# Side-chain swaps in a minibinder against phosphoglycolate phosphatase

The site on this Bacteroidota phosphoglycolate phosphatase poses a problem of mixed chemistry: leucine and isoleucine lie among acidic and small polar residues, on helices and adjoining loops. A binder has to cover the greasy parts without leaving polar groups cut off from both water and partners. The candidate is a 74-residue minibinder that meets the site with two helices.

Target sequence: MNFSNKKVIFWDFDGVIISSEEIRIYGFKEVLKDYPKKQVEQLLEFHKKNGGLSRYVKFRYFFEDVRGEEVSEPIINNLAMQFSKIMLDNLTSRELLIADTYNFISNQYQNFEMHIVSGSDEKELRELCSQLGLVNFFDLIYGSPTPKTSLVAQIILDKNYEPQDCVLIGDSINDYEAAKINGVDFIGFNNIHLKERGLSYIEGFE

Starting binder sequence: NPSSDGPTGRARRRRQRIAKALIPPARTIARALLKAVDARYARSGSADDQAERKRLRQEIVDLFVATRFYLLSL

Predicted starting complex, target first:
């Protein structure tokens, strides 16, 4: 395991700790079911390329870029709330935990300072972690709307960490960018495109 | 490494060394500002004051991120 020289682990949530992609896709389709399927598919392609971006960014992309329409914050917030309701109804099963990741976290959390930094909604994220039995493994659990780059920076500043003591584990290019800007090492997981780009990558935690 | 020793490469490495040396003091200042904001609002139970505390902290964090990015791009 390449973590023996690290003291702090920043964890992405979706695609790293839980297998959530099918349910997230269902959520977008359900919230936007009254819109043309081709437009919803364009949003889903954006979502697949930008797993680390918040639902607020993705709903804004849908109206402004896909539909060419202005959209108000109340409309975006309402769609985000509908999306969260679907997530809280469907993402609470422990069978969604990625077993390799969960086993590593549950066996090693006392040897590291572990934090979650996610593009998912922070209130939703904290509720999911509570229902999935994850809260006791992590010191801080932070999510959107605050961008992941800022969440990592905030934790480093508040905890007075040295960036070289930290590693960020994620499944998207947005995670790599957040790590790079903060001077934190990055390890890709569960997304072959990160490996194909030549980024540091692991197949499992063992 | 011969590829890194040309005049352009040496100038870039020197700027990068200087910029890296400025990051720890910038981080120290950002931490001090965060502590000052926290202290200003330490006794407030007001929802408006806690929202303002969060907003100011976010601005300080974002400024540090931007500053670090700028220094590393020199």
């Amino acid at each position: 395991m390449n973590f023996s020289n690290k003291k702090v682990i920043f964890w992405d949530f979706d695609g790293v700790i839980i297998s959530s992609e099918e349910i997230r896709i269902y959520g977008f389709k359900e919230v936007l079911k009254d819109y043309p399927k081709k437009q919803v598919e364009q949003l889903l392609e954006f979502h697949k390329k930008n797993g680390g971006l918040s639902r607020y960014v993705k709903f804004r992309y849908f109206f402004e870029d896909v539909r060419g329409e202005e959209v108000s914050e109340p409309i975006i917030n309402n769609l985000a709330m509908q999306f969260s309701k679907i997530m809280l109804d469907n993402l609470t099963s422990r069978e969604l935990l990625i077993a390799d990741t969960y086993n590593f976290i549950s066996n090693q959390y006392q040897n590291f300072e572990m934090h979650i930094v996610s593009g998912s909604d922070e209130k939703e994220l904290r509720e999911l972690c509570s229902q999935l039995g994850l809260v006791n493994f992590f010191d801080l659990i932070y999510g959107s709307p605050t961008p992941k780059t800022s969440l990592v920076a905030q934790i480093i500043l508040d905890k007075n960490y040295e960036p070289q003591d930290c590693v960020l584990i994620g499944d998207s290019i947005n995670d790599y960018e957040a790590a790079k800007i903060n001077g934190v090492d990055f390890i890709g997981f569960n997304n072959i495109h990160l490996k194909e780009r030549g980024l540091s990558y692991i197949e499992g935690f063992e | 490494n011969p590829s890194s020793d040309g005049p352009t490469g040496r100038a870039r490495r020197r700027r990068q060394r200087i910029a890296k040396a400025l990051i720890p003091p910038a981080r120290t200042i950002a931490r001090a500002l965060l502590k000052a904001v926290d202290a200003r609002y330490a006794r407030s139970g007001s929802a408006d004051d806690q929202a303002e505390r969060k907003r100011l902290r976010q601005e300080i964090v974002d400024l540090f991120v931007a500053t670090r990015f700028y220094l590393l791009s020199l």

Every structure and binding effect here is computed, not measured. Each mutant is made from, and compared with, the working design, meaning the best binder so far.

## A30V

Swapping alanine for valine at position 30, in binder helix 1, makes the modelled interaction much weaker. Both side chains rest against target L157, so the contacts leave the loss unexplained. Valine's branched shape may crowd the spot or suit the helix poorly.

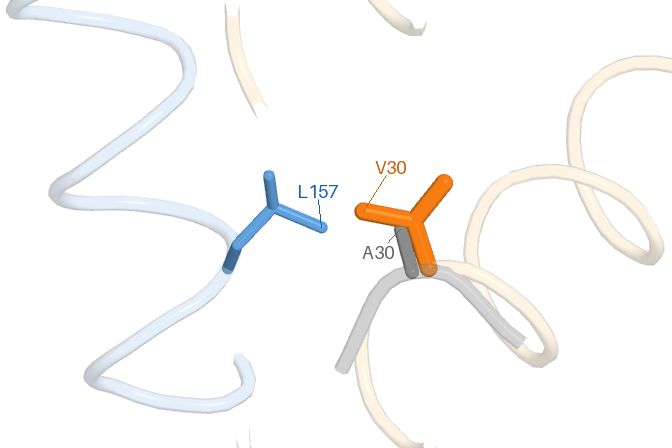
Binder swap A30V beside target L157, with the old side chain in gray, the new one in orange and the target in blue. The close-ups each come from a single predicted structure, whose polar contacts are dashed; the description keeps to bonds found in a majority of the models.

## R68Y

With R68Y, in binder helix 2, the modelled interaction weakens sharply. Arginine hydrogen-bonds to the backbone of target I181 and lies against N182, while the mutant cannot be placed reliably. A rigid ring probably cannot reproduce arginine's flexible reach to the backbone.

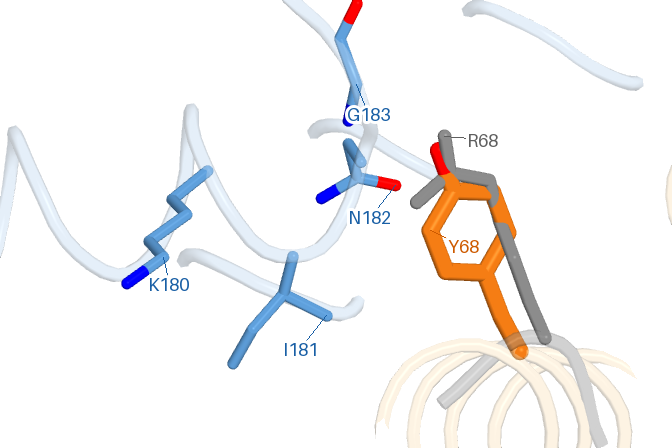
R68Y with target K180, I181, N182 and G183.

## V65F

V65F, on helix 2, gives a far weaker modelled interaction. Valine only grazes target T149, A153 and I181, and the mutant has no dependable bound arrangement. Light contact does not seem to mean there is room for a ring.

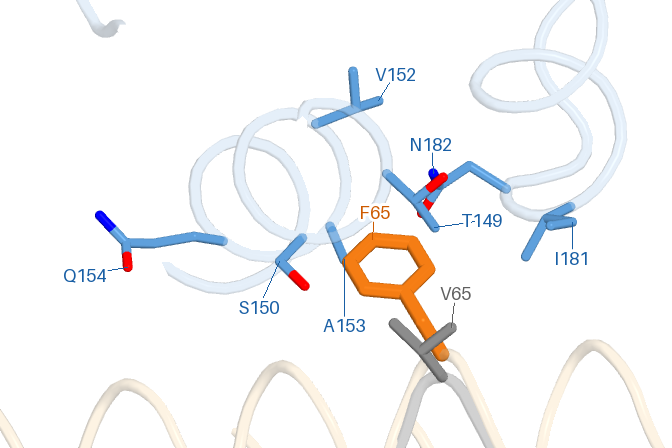
V65F laid onto the working design's pose, near target residues including T149, A153 and I181.

## L34I

Isoleucine replaces L34 in helix 1, and the modelled interaction gets much weaker. Either isomer touches target L157, so no lost contact accounts for this. Branching closer to the backbone may spoil the fit.

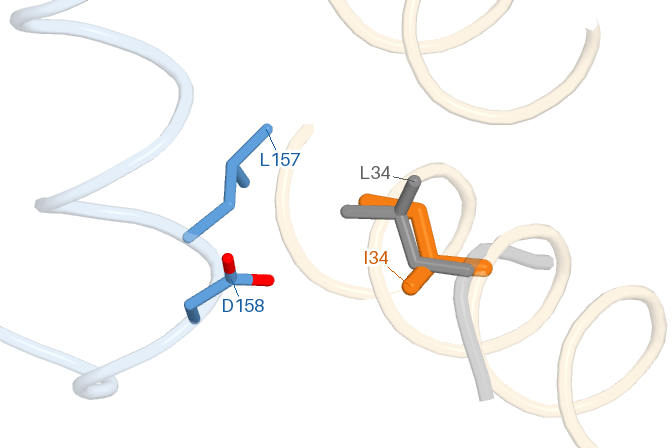
L34I next to target L157 and D158.

## R57F

The helix 2 swap R57F greatly weakens the modelled interaction. Arginine forms a salt bridge with target D158, which uncharged phenylalanine cannot do. That is a likely cause, although the mutant's position on the target is uncertain.

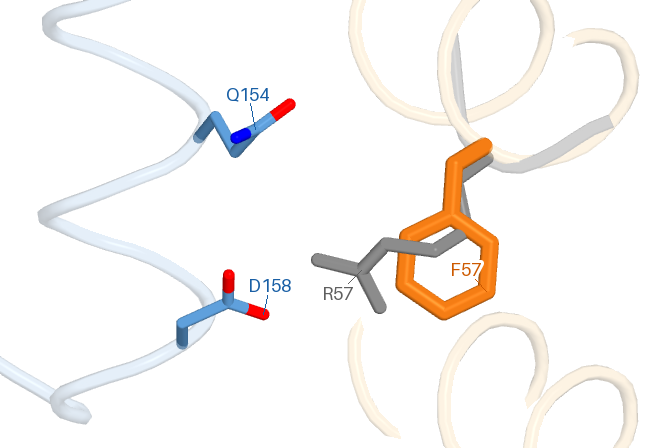
R57F overlaid on the working design's pose, with target Q154 and D158.

## D62L

Putting leucine in place of D62, in helix 2, leaves the modelled interaction far weaker. Aspartate accepts a hydrogen bond from target S150, whereas leucine hardly meets that serine. The swap appears to give up a polar partner for almost no packing.

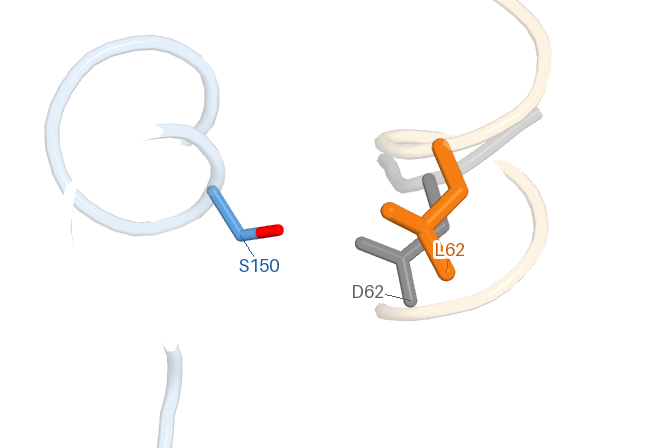
D62L beside target S150.

## R31K

R31K keeps a positive charge on helix 1, and the modelled interaction becomes much weaker. Arginine lies against target L157 and N160, hydrogen-bonding to the L157 backbone and to N160. Lysine retains the L157 packing and the N160 bond but loses the rest, suggesting that arginine's broad, flat tip matters beyond its charge.

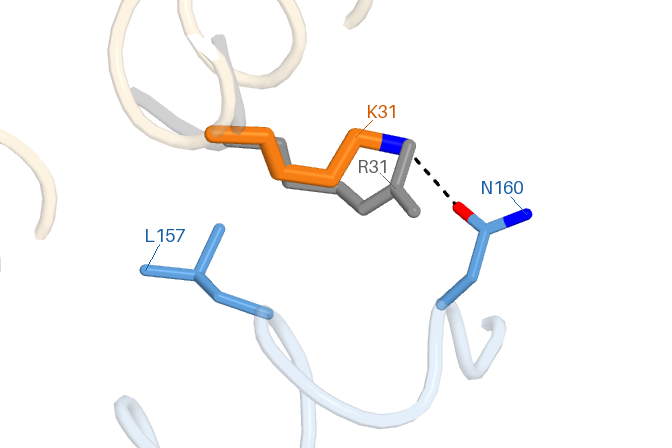
R31K with target L157 and N160.

## R57H

With histidine at binder position 57, the modelled interaction is far weaker. No trustworthy pose emerges for this mutant. Histidine is shorter than arginine and mostly neutral, so it is probably a poor substitute in the salt bridge to target D158.

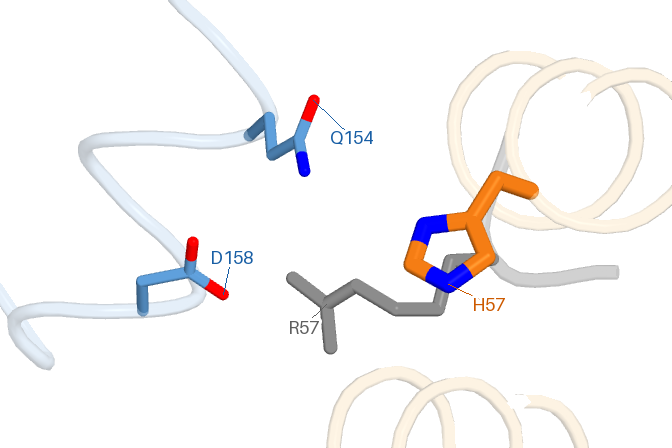
R57H near target Q154 and D158.

## F69I

F69I, toward the end of helix 2, makes the modelled interaction stronger. Phenylalanine has no lasting contact with the target, but isoleucine settles against target I181, plausibly because its compact shape fits that hydrophobic neighbor. Binder R31 also gains a hydrogen bond to the backbone of target I156. The swap joins the working design.

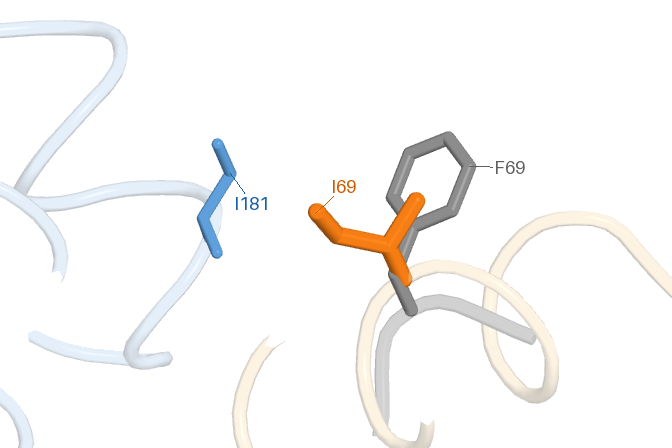
F69I beside target I181.

## V61Y

When tyrosine replaces V61 in helix 2, the modelled interaction weakens greatly. Valine nestles against target S150, A153 and Q154. Tyrosine instead lies along Q154, L157 and D158, hydrogen-bonding to D158, while binder D62 loses its bond to target S150. The larger residue seems to make its contacts at the expense of the surrounding fit.

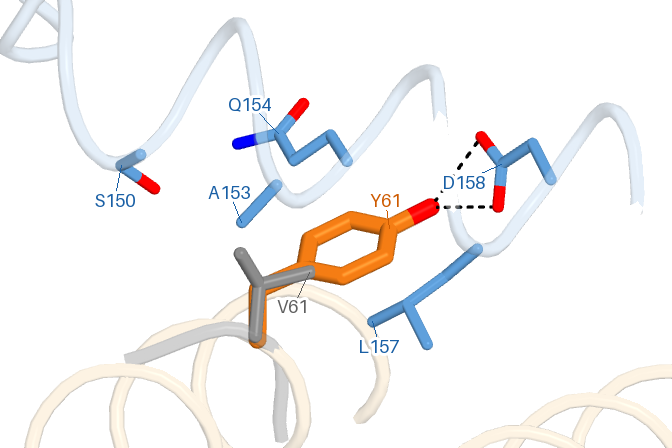
V61Y among target S150, A153, Q154, L157 and D158.

## F64D

A much weaker modelled interaction follows from F64D, in helix 2. Phenylalanine covers part of target L157, and with aspartate the binder has no convincing placement. Trading a hydrophobic ring for a charge beside leucine probably removes packing and adds a cost for shedding water.

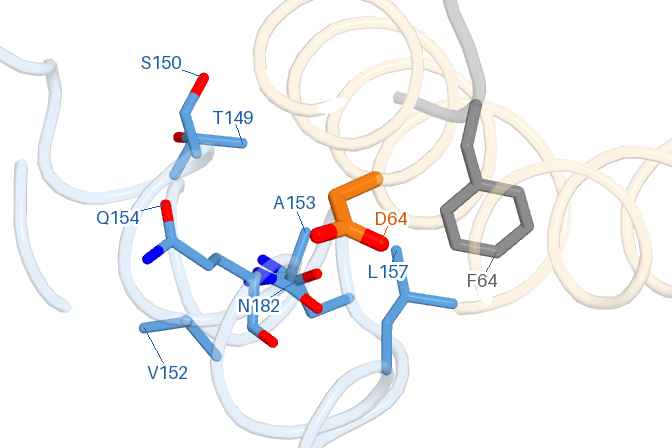
F64D superimposed on the working design's pose, with target residues including A153, Q154 and L157.

## P24K

Lysine replaces P24 in helix 1, and the modelled interaction gets stronger. Proline makes no consistent target contact, while lysine forms a salt bridge with target E162. Binder R31 loses its bond to the target I156 backbone, but the charge pairing may outweigh that, and removing a proline may also help the helix. K24 is carried forward with I69.

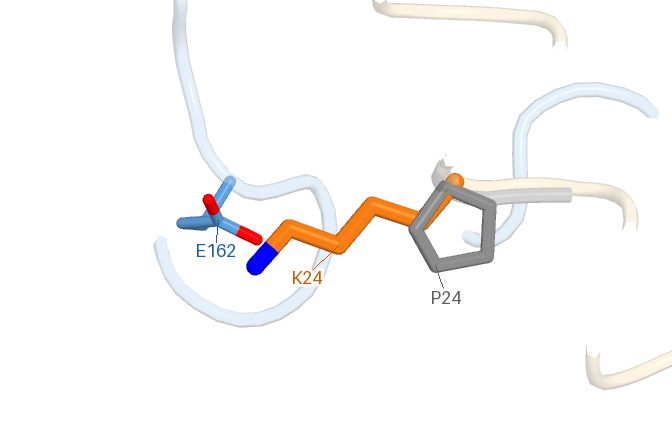
P24K beside target E162.

## R57G

Cutting binder R57 down to glycine makes the modelled interaction far weaker. The salt bridge with target D158 disappears. Further along the helix, binder V65 loses its packing against target T149, and binder R68 its bond to the target N182 backbone, both present in the working design. Glycine may loosen the helix, but the missing positive charge is common to all the replacements at 57.

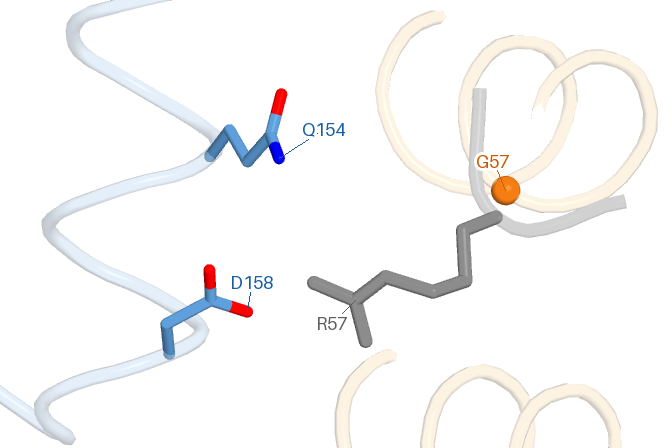
R57G with target Q154 and D158.

## D62K

Reversing the charge on helix 2 with D62K weakens the modelled interaction. The hydrogen bond to target S150 goes, and lysine finds no stable partner. As with leucine, the likely problem is the absence of an acceptor for the serine hydroxyl.

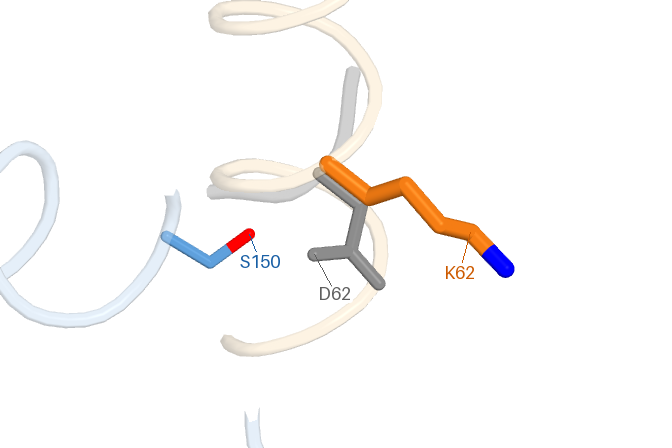
D62K near target S150.

## F64Y

The modelled interaction grows stronger with F64Y, in helix 2. Tyrosine preserves the ring's contact with target L157 and also reaches A153. No hydrogen bond to the target appears for the hydroxyl, so fuller packing is the likelier explanation. The working design takes up Y64.

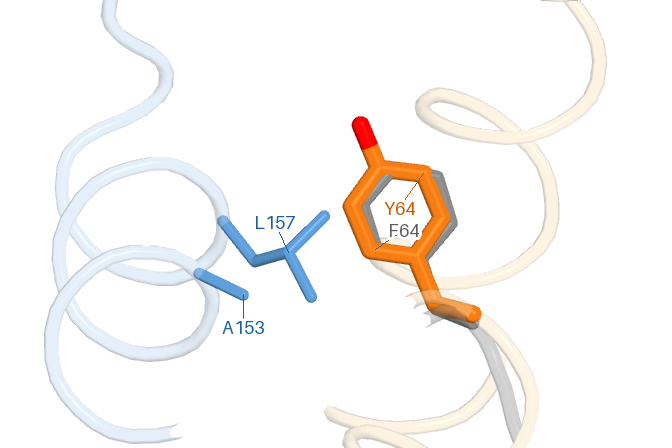
F64Y with target A153 and L157.

## G45S

G45S, in the loop between the binder's helices, leaves the modelled interaction essentially unchanged. Neither residue engages the target steadily. Elsewhere, the bridge from binder K24 to target E162, which has lapsed in the working design, reappears without clear benefit. The swap is not kept.

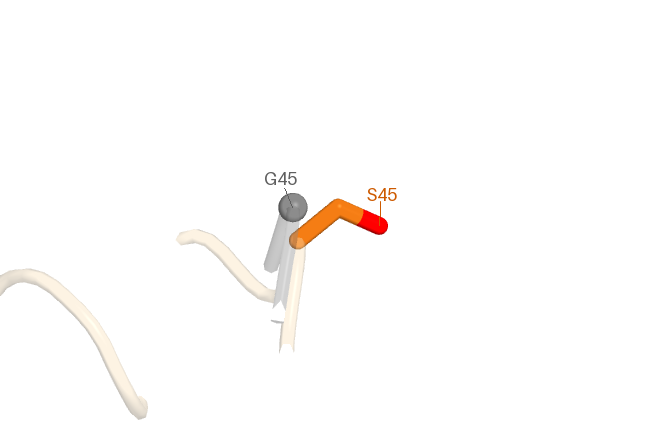
G45S, with no target residue near enough to draw.

## P24K, F64Y and F69I together

The best design overall carries these three swaps, and its modelled interaction is much stronger than that of the starting binder, with a confidently predicted interface.

Final binder sequence: NPSSDGPTGRARRRRQRIAKALIKPARTIARALLKAVDARYARSGSADDQAERKRLRQEIVDLYVATRIYLLSL

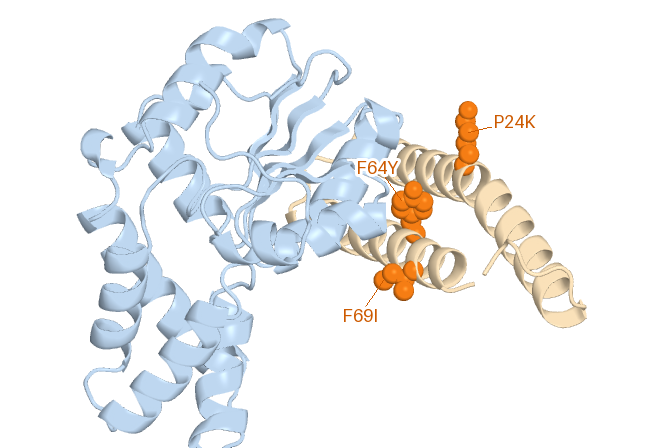
The whole final complex, with the target in pale blue, the binder in pale orange and the side chains from P24K, F64Y and F69I as orange spheres.

## What this target wants from a binder

The predictions favor close packing around target L157, supplied by binder R27, A30, R31, L34 and Y64. Among the residues tried, they prefer small alanine at 30, leucine at 34 and an aromatic ring, best tyrosine, at 64. Compact valines at binder 61 and 65 suit the target helix around T149, S150 and Q154, while aliphatic I69 and L72 on the binder cover target I181.

Around that packing, the predictions favor specific polar partners: arginine at binder 57 for target D158, aspartate at 62 for target S150, and arginines at 31 and 68 for the target backbone at L157 and I181. Target E162 pairs with binder R27 and, less consistently, with the favored lysine at 24. Binder Q58 hydrogen-bonds to target T146, although it, like R27 and L72, is untested by any swap.

The changes to avoid, by these predictions, are large rings at binder 61, 65 and 68, branching next to the backbone at 30 and 34, an acid at 64, and loss of the acid at 62 or the positive charge at 57. Even lysine for arginine at 31 makes the modelled interaction much weaker, so a side chain's shape and reach appear to matter along with its chemical class.